Q: What surface does this nanobody cover on its target, the mycofactocin biosynthesis chaperone MftB from an Acidimicrobiaceae bacterium?

Target: MIDLKLRYRLADGIAIRKESFGAISYNQLTRQLVVITGGDVIPLIQAMGGYESLSEVMDQVLAGHDHMEIISAMNDLESRGVICETTA

Starting nanobody: EVQLVESGGGLVQAGGSLRLSCAASGSTFSLVPSRWYRQAPGKQRELVASILLSGSTYYVDSVKGRFTISRDNAENTLYLQMNSLKPEDTAVYYCWDLRVGPNFRDYWGQGTQVTVSS

Computed backbone of the complex, before any changes:
């Protein structure tokens, strides 16, 4: 689903509001609301547009931590329209 | 602006313990992973331990079972409990934070010296 070699961004219309449980993602174009639980993915999705690939930003943000849980969270966000790959 | 200040270093005999603290001030609500690094004289700075927002921890193999990283979010304070200290743990210890925003930058503390005598 996600490809770690590609660059990703927030989908068009997405606004993120940080909350104590994580964040709320609201798409102003579709009016869809997605609740993001677990805070570890939030710094990554905010940073990812500044890197050439997901693997690069994940290495920077997660250091030596296992990436599998975050990859699963990123796949879920893509499937729900919160993030998308940056088209060349 | 985030400022990181380490404390708790000092001279300790091998087998002893120290607890390092790192206070983050200025901006109190960064949601980035926090880390401890160390640098021995003439060596490159190395990652020692890291803790994510979830509480998930990572340790370099040489300190596993002896060091414990923790964070008190209410106090904005990062800790490193160092037990069973060895002379090879002698180094300047730095805390580290990644500020998330339009312009990413990592922030380093000033460092605190840990010296373990035999």
């Amino acid at each position: 689903m996600i490809d770690l070699k590609l660059r990703y961004r927030l989908a068009d219309g997405i606004a993120i509001r940080k909350e104590s449980f994580g964040a709320i993602s609201y798409n102003q174009l579709t009016r869809q609301l997605v609740v993001i639980t677990g805070g570890d993915v939030i710094p990554l999705i905010q940073a990812m547009g500044g890197y050439e690939s997901l693997s690069e930003v994940m290495d920077q943000v997660l250091a030596g931590h296992d990436h599998m849980e975050i990859i699963s969270a990123m796949n879920d966000l893509e499937s729900r329209g919160v993030i998308c790959e940056t088209t060349a | 602006e985030v400022q990181l200040v380490e404390s708790g270093g000092g001279l300790v005999q091998a087998g002893g313990s120290l607890r390092l603290s790192c206070a983050a001030s200025g901006s109190t609500f960064s949601l980035v992973p926090s880390r401890w690094y160390r640098q021995a004289p003439g060596k490159q700075r190395e990652l020692v331990a890291s803790i994510l927002l979830s509480g998930s921890t990572y340790y370099v193999d040489s300190v596993k079972g002896r060091f414990t990283i923790s964070r008190d979010n209410a106090e904005n304070t990062l800790y490193l409990q160092m037990n069973s200290l060895k002379p090879e743990d002698t180094a300047v210890y730095y805390c580290w934070d990644l500020r998330v925003g339009p312009n990413f930058r990592d922030y380093w503390g000033q460092g605190t010296q840990v010296t373990v005598s035999s």

A: It covers two helical stretches of the target, around Pro43 and Val61, and neighboring loops bearing Asp40, Tyr51 and His65. Numbering is sequential along each chain, not an antibody scheme. Every structure and binding verdict here is computed rather than measured.

Q: The first step is L52R. Binder Leu52, in CDR2, rests against target Asp40, Leu62 and His65. Is the mutation deleterious to binding?

A: Yes, severely so in the prediction. No reliable pose emerges. Arginine is probably too long and polar for this partly hydrophobic spot.

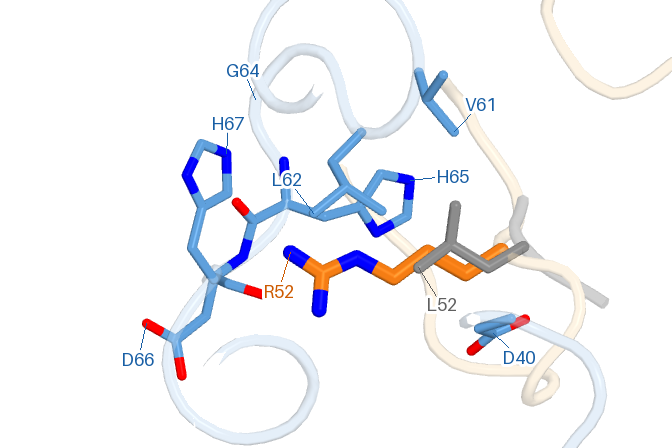
L52R, overlaid on the earlier pose, with the old side chain gray, the new one orange and target residues, including Asp40, Leu62 and His65, blue. In every panel, a dashed line is a polar contact in that particular model; the description keeps to bonds found in a majority of the models.

Q: Binder Ser56 grazes target His65. If S56Q were the only difference, would binding remain the same?

A: No, it is predicted to decrease. The binder's placement becomes uncertain, perhaps because glutamine needs more room.

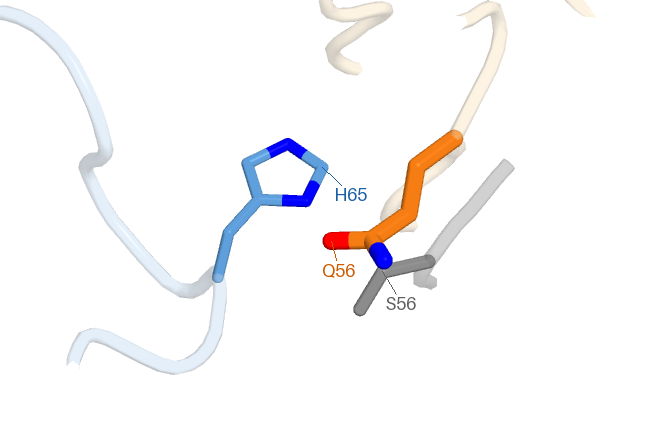
S56Q beside target His65.

Q: Binder Ser30 has no steady contact, while Phe104 in CDR3 lies against target Ala47 and Tyr51. What's the effect of S30D with F104I?

A: Positive, as predicted, and both enter the working design. Ile104 keeps the same partners, Asp30 has no steady contact, and binder Arg35 leaves target Ala63. The contacts don't explain the gain, and neither mutation can be credited alone.

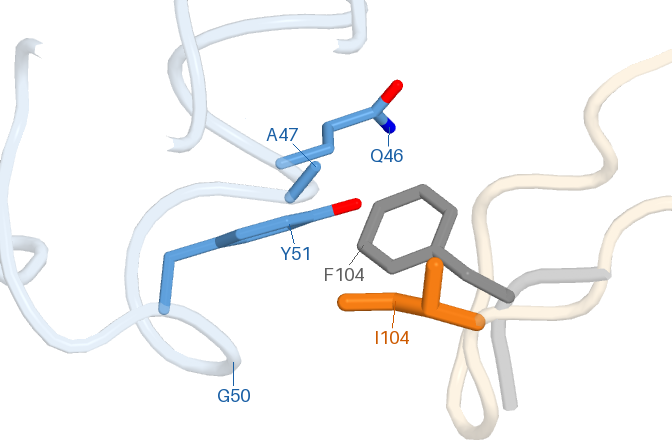
F104I near target Ala47 and Tyr51.

Q: Binder Val32, in CDR1, makes no lasting contact. Is binding worse or better with V32L?

A: Neither; predicted binding is about unchanged. Leucine finds no steady partner either, so valine stays.

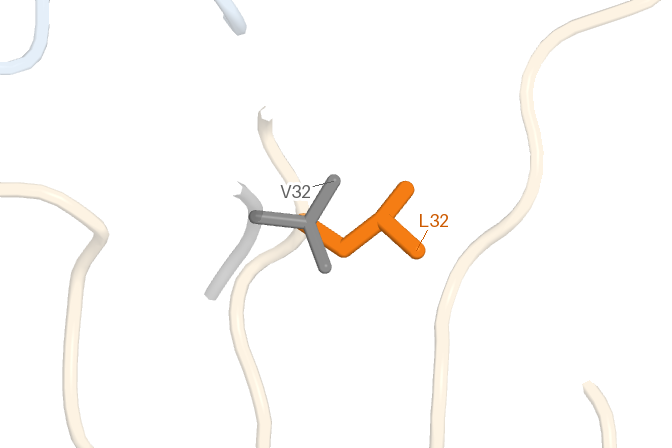
V32L, with no target residue close enough to draw.

Q: Does L52G with S56P weaken or strengthen binding? Both original residues touch target His65, and the leucine also meets Asp40 and Leu62.

A: It greatly weakens modelled binding, leaving no dependable pose. Glycine removes a packing side chain and proline may distort CDR2, but their effects can't be separated.

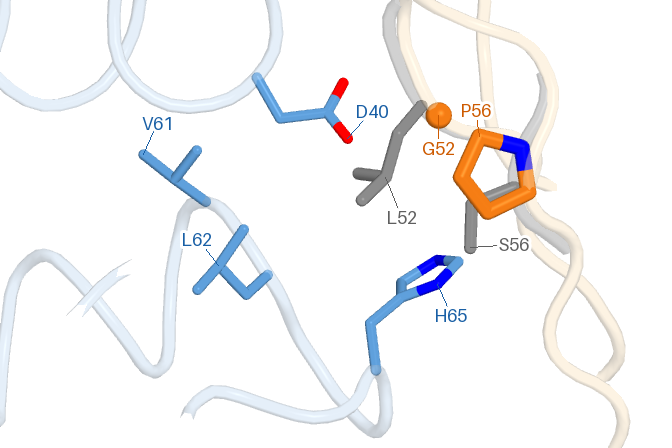
L52G and S56P, overlaid on the earlier pose, near target Asp40, Leu62 and His65.

Q: Binder Pro33, in CDR1, sits against target Pro43 and Val61. Is P33A deleterious?

A: No, it is predicted to be advantageous, and it is kept. Ala33 only brushes Val61, but binder Val32 now meets that residue, and binder Leu98 gains target Gln60 and Val61. Binder Val100 loses target Gln46 and Ala47. Removing the rigid ring may let nearby side chains settle around Val61.

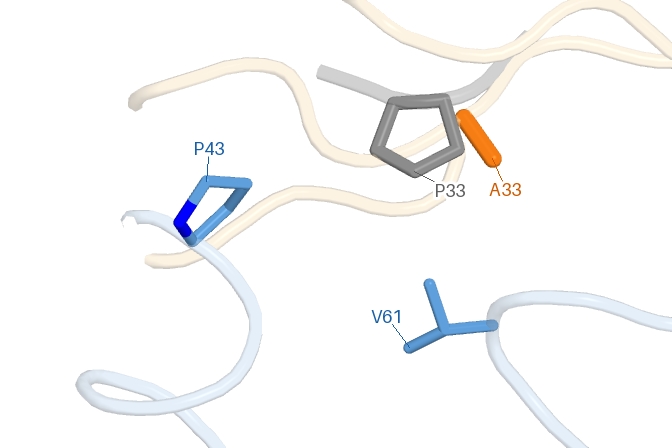
P33A near target Pro43 and Val61.

Q: Binder Tyr58, in CDR2, lies on target Gly64 and His65. With Y58R alone, would binding stay the same?

A: No, it is expected to fall sharply. Arginine keeps both contacts and hydrogen-bonds to the Gly64 backbone, but binder Arg35 loses its bond to the backbone of target Val61. A flat ring may suit this loop better.

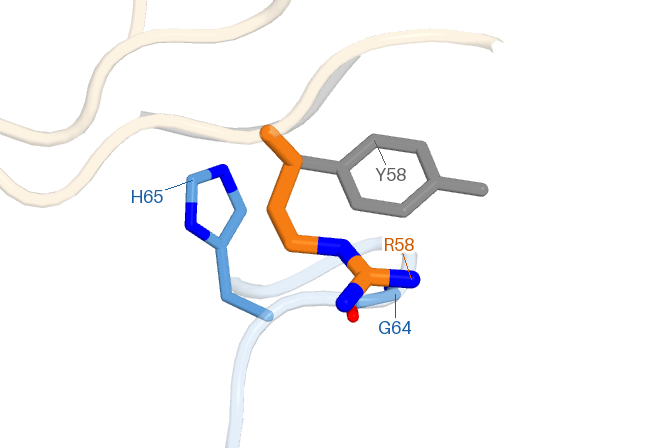
Y58R beside target Gly64 and His65.

Q: And the effect of Y58N, replacing that same ring on the target loop?

A: Strongly negative in the prediction, with no trustworthy pose. Both replacements suggest that hydrogen-bonding groups can't substitute for the ring's broad surface.

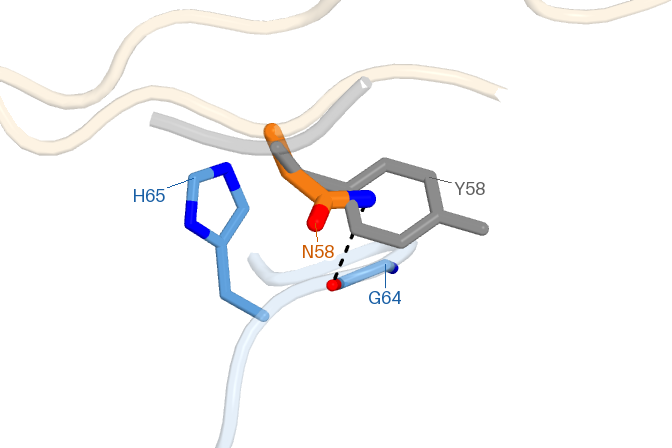
Y58N beside target Gly64 and His65.

Q: In the working design, Arg35 hydrogen-bonds to the backbone of target Gln60 and Val61, and binder Ser56 to target His65. Is binding worse or better with R35I plus S56R?

A: Far worse, by the prediction, and the pose is unresolved. Isoleucine's side chain can't make those bonds, and arginine may crowd position 56. Either could be responsible.

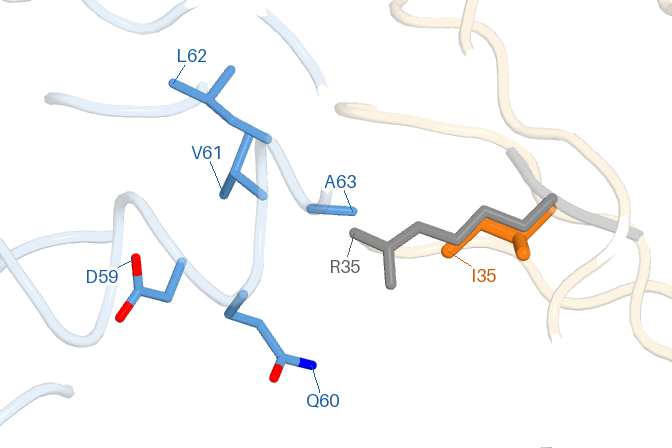
R35I, overlaid on the earlier pose, near target Gln60, Val61 and Ala63.

Q: Binder Ser50 nestles against target His65 and hydrogen-bonds to it. Does S50T weaken or strengthen binding?

A: It weakens predicted binding drastically, and no clear pose remains. Threonine keeps the hydroxyl, so its extra methyl group probably doesn't fit.

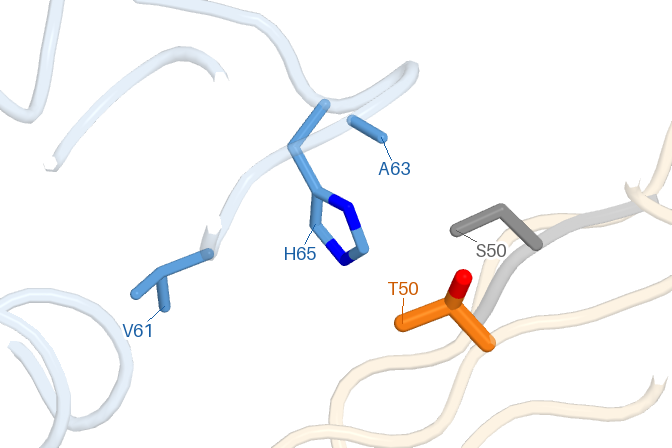
S50T near target Val61, Ala63 and His65.

Q: Back at binder Leu52, against target Asp40, Leu62 and His65, is L52N deleterious?

A: Yes, the predicted loss is large. Asparagine hydrogen-bonds to Asp40 but gives up the other two partners. Binder Ser50 also stops packing against His65, and binder Arg35 loses its bond to target Val61. As with arginine, polarity seems a poor exchange for leucine's hydrophobic fit.

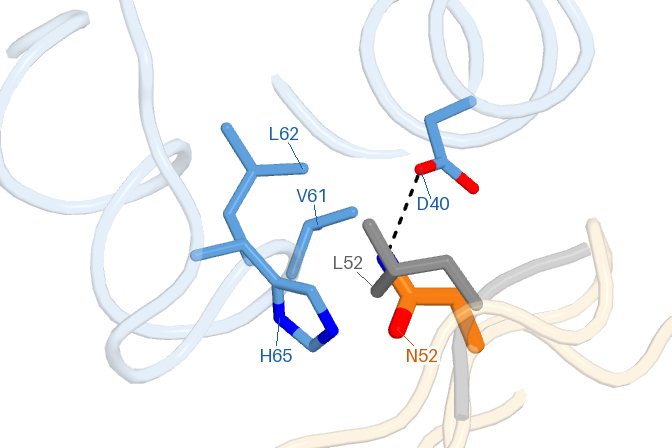
L52N among target Asp40, Val61, Leu62 and His65.

Q: Binder Leu31 has no steady partner. If L31F were the only change, would binding hold?

A: Yes, it is predicted to stay about the same, so leucine remains. Phenylalanine skims target Gln46, some CDR2 contacts reshuffle, and binder Asp30 loses a salt bridge it has by now formed with target Lys18. The gains and losses may cancel.

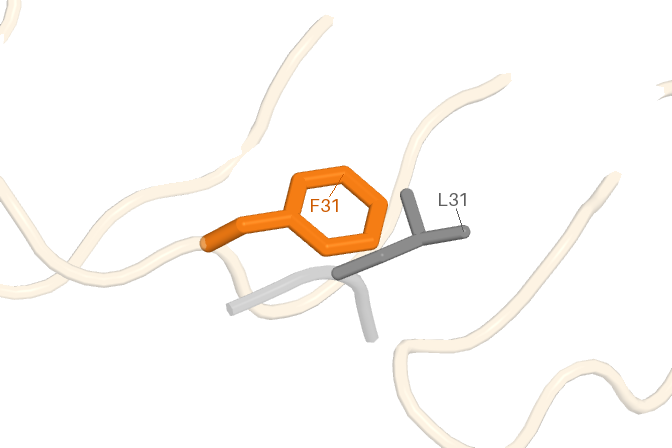
L31F, with no target residue near enough to show.

Q: Binder Val32 now rests on target Pro43 and Val61. What's the effect of V32L at this step?

A: Positive for predicted binding, and it joins the working design. Leu32 lies against target Pro43 and Gln46, binder Asp30 gains a hydrogen bond to Gln46, and binder Arg35 regains target Ala63. The same mutation is neutral before P33A, so alanine probably brings position 32 to where extra length is useful.

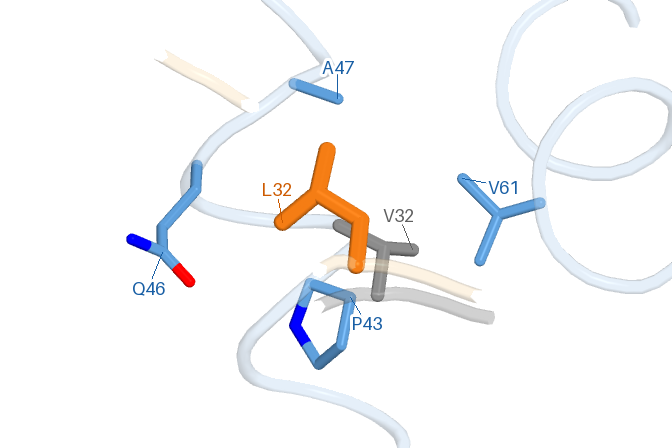
V32L near target Pro43, Gln46 and Val61.

Q: Binder Leu53 leans on target Pro43. Is binding worse or better with L53S?

A: Better, as modelled, and it is carried forward. Serine hardly reaches Pro43, but binder Leu52 gains target Val61, and binder Ser54 settles against target Gly39 and Asp40. Ser54's backbone bond to Asp40 goes, as does binder Leu98's contact with target Gln60. The smaller residue may let CDR2 seat more snugly.

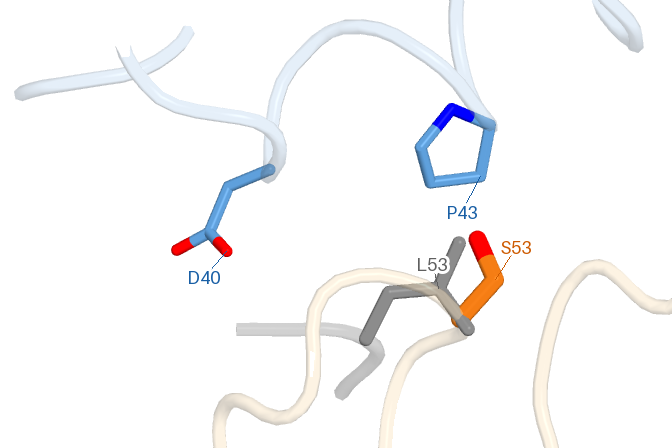
L53S beside target Asp40 and Pro43.

Q: In CDR3, Leu98 contacts target Val61, and Val100 just reaches target Gln46. Does L98F with V100Q weaken or strengthen binding?

A: It greatly weakens computed binding. Phe98 spreads over target Tyr51, Gln60 and Val61, and binder Gln100 hydrogen-bonds to Gln46. However, binder Leu52 loses Val61 and binder Ile104 loses Tyr51. The larger side chains may displace more useful packing, though neither is tested alone.

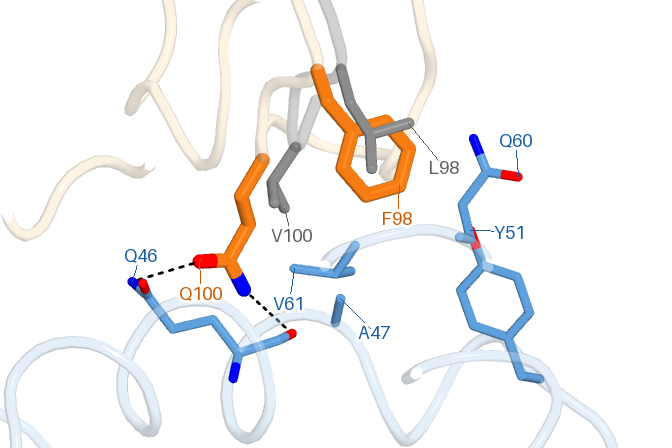
L98F and V100Q near target Gln46, Tyr51, Gln60 and Val61.

Q: Binder Ser54 touches target Gly39 and Asp40, hydrogen-bonding to the latter. Is S54H deleterious?

A: Yes, predicted binding drops. Histidine retains only Gly39, which suggests that the small hydroxyl's hold on Asp40 matters.

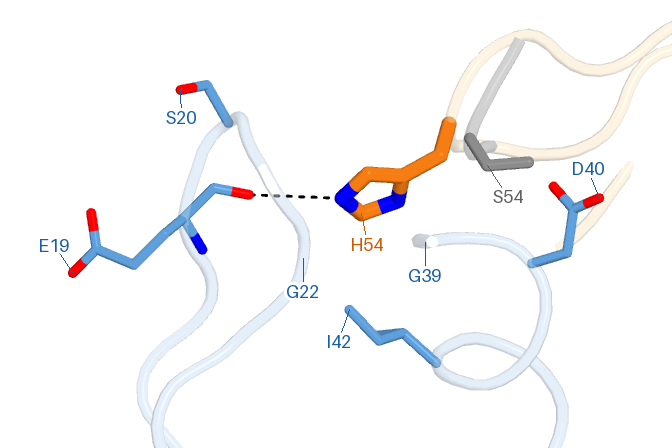
S54H near target Gly39, Asp40 and Ile42.

Q: If S54D replaced that same partner of target Asp40, would binding remain the same?

A: No, it is expected to decrease steeply, with no settled pose. A negative charge beside Asp40 is probably repelled.

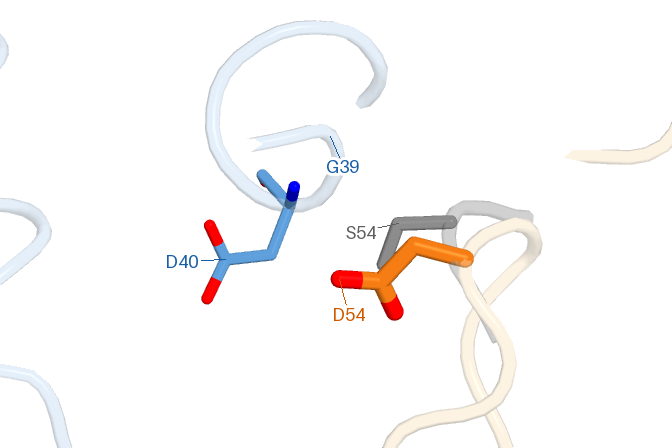
S54D beside target Gly39 and Asp40.

Q: Binder Ser56 now hydrogen-bonds to target Asp40. What's the effect of S56N?

A: Negative, according to the prediction. Asparagine keeps the bond and adds packing against Asp40, so the contacts don't explain the loss. Every replacement tried here is larger than serine, hinting at limited room.

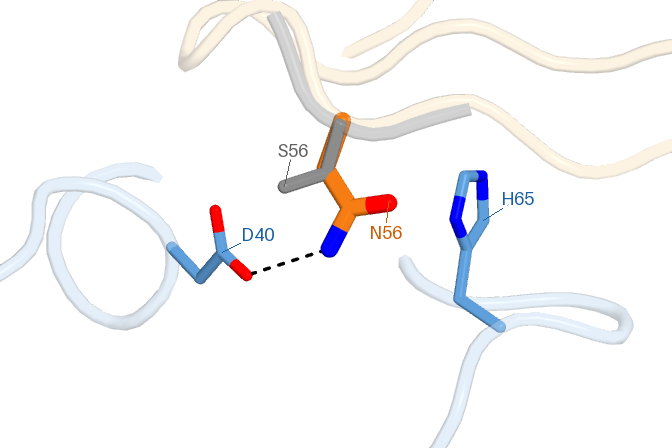
S56N near target Asp40 and His65.

Q: Which design is best overall?

A: The one carrying S30D, V32L, P33A, L53S and F104I. It is predicted to bind far better than the start, with a confidently modelled interface.

Final sequence: EVQLVESGGGLVQAGGSLRLSCAASGSTFDLLASRWYRQAPGKQRELVASILSSGSTYYVDSVKGRFTISRDNAENTLYLQMNSLKPEDTAVYYCWDLRVGPNIRDYWGQGTQVTVSS

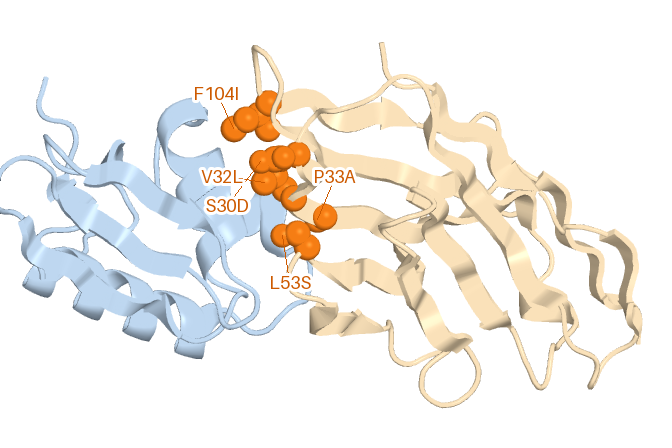
The final complex, with the target pale blue, the binder pale orange and side chains that differ from the start as orange spheres.

Q: What does this target want from a binder?

A: The predictions favor a closely fitted CDR2: hydrophobic Leu52 against target Val61, Leu62 and His65, aromatic Tyr58 over target Gly64 and His65, and small hydroxyls, with Ser50 bonding to His65 and Ser54 and Ser56 to target Asp40.

Elsewhere they favor keeping binder Arg35 on the backbone of target Gln60 and Val61, and aliphatic side chains at binder positions 32, 98 and 104, facing target Pro43, Val61 and Tyr51 respectively. Binder Asp30 pairs with target Lys18, though its own contribution is untested. Small residues at binder positions 33 and 53 appear to help their neighbors pack.

They disfavor polar replacements at binder position 52, losing the ring at 58, and anything larger than serine at 50, 54 or 56, especially an acid at 54. Extra contacts from a bulkier CDR3 don't appear to repay the packing they disturb.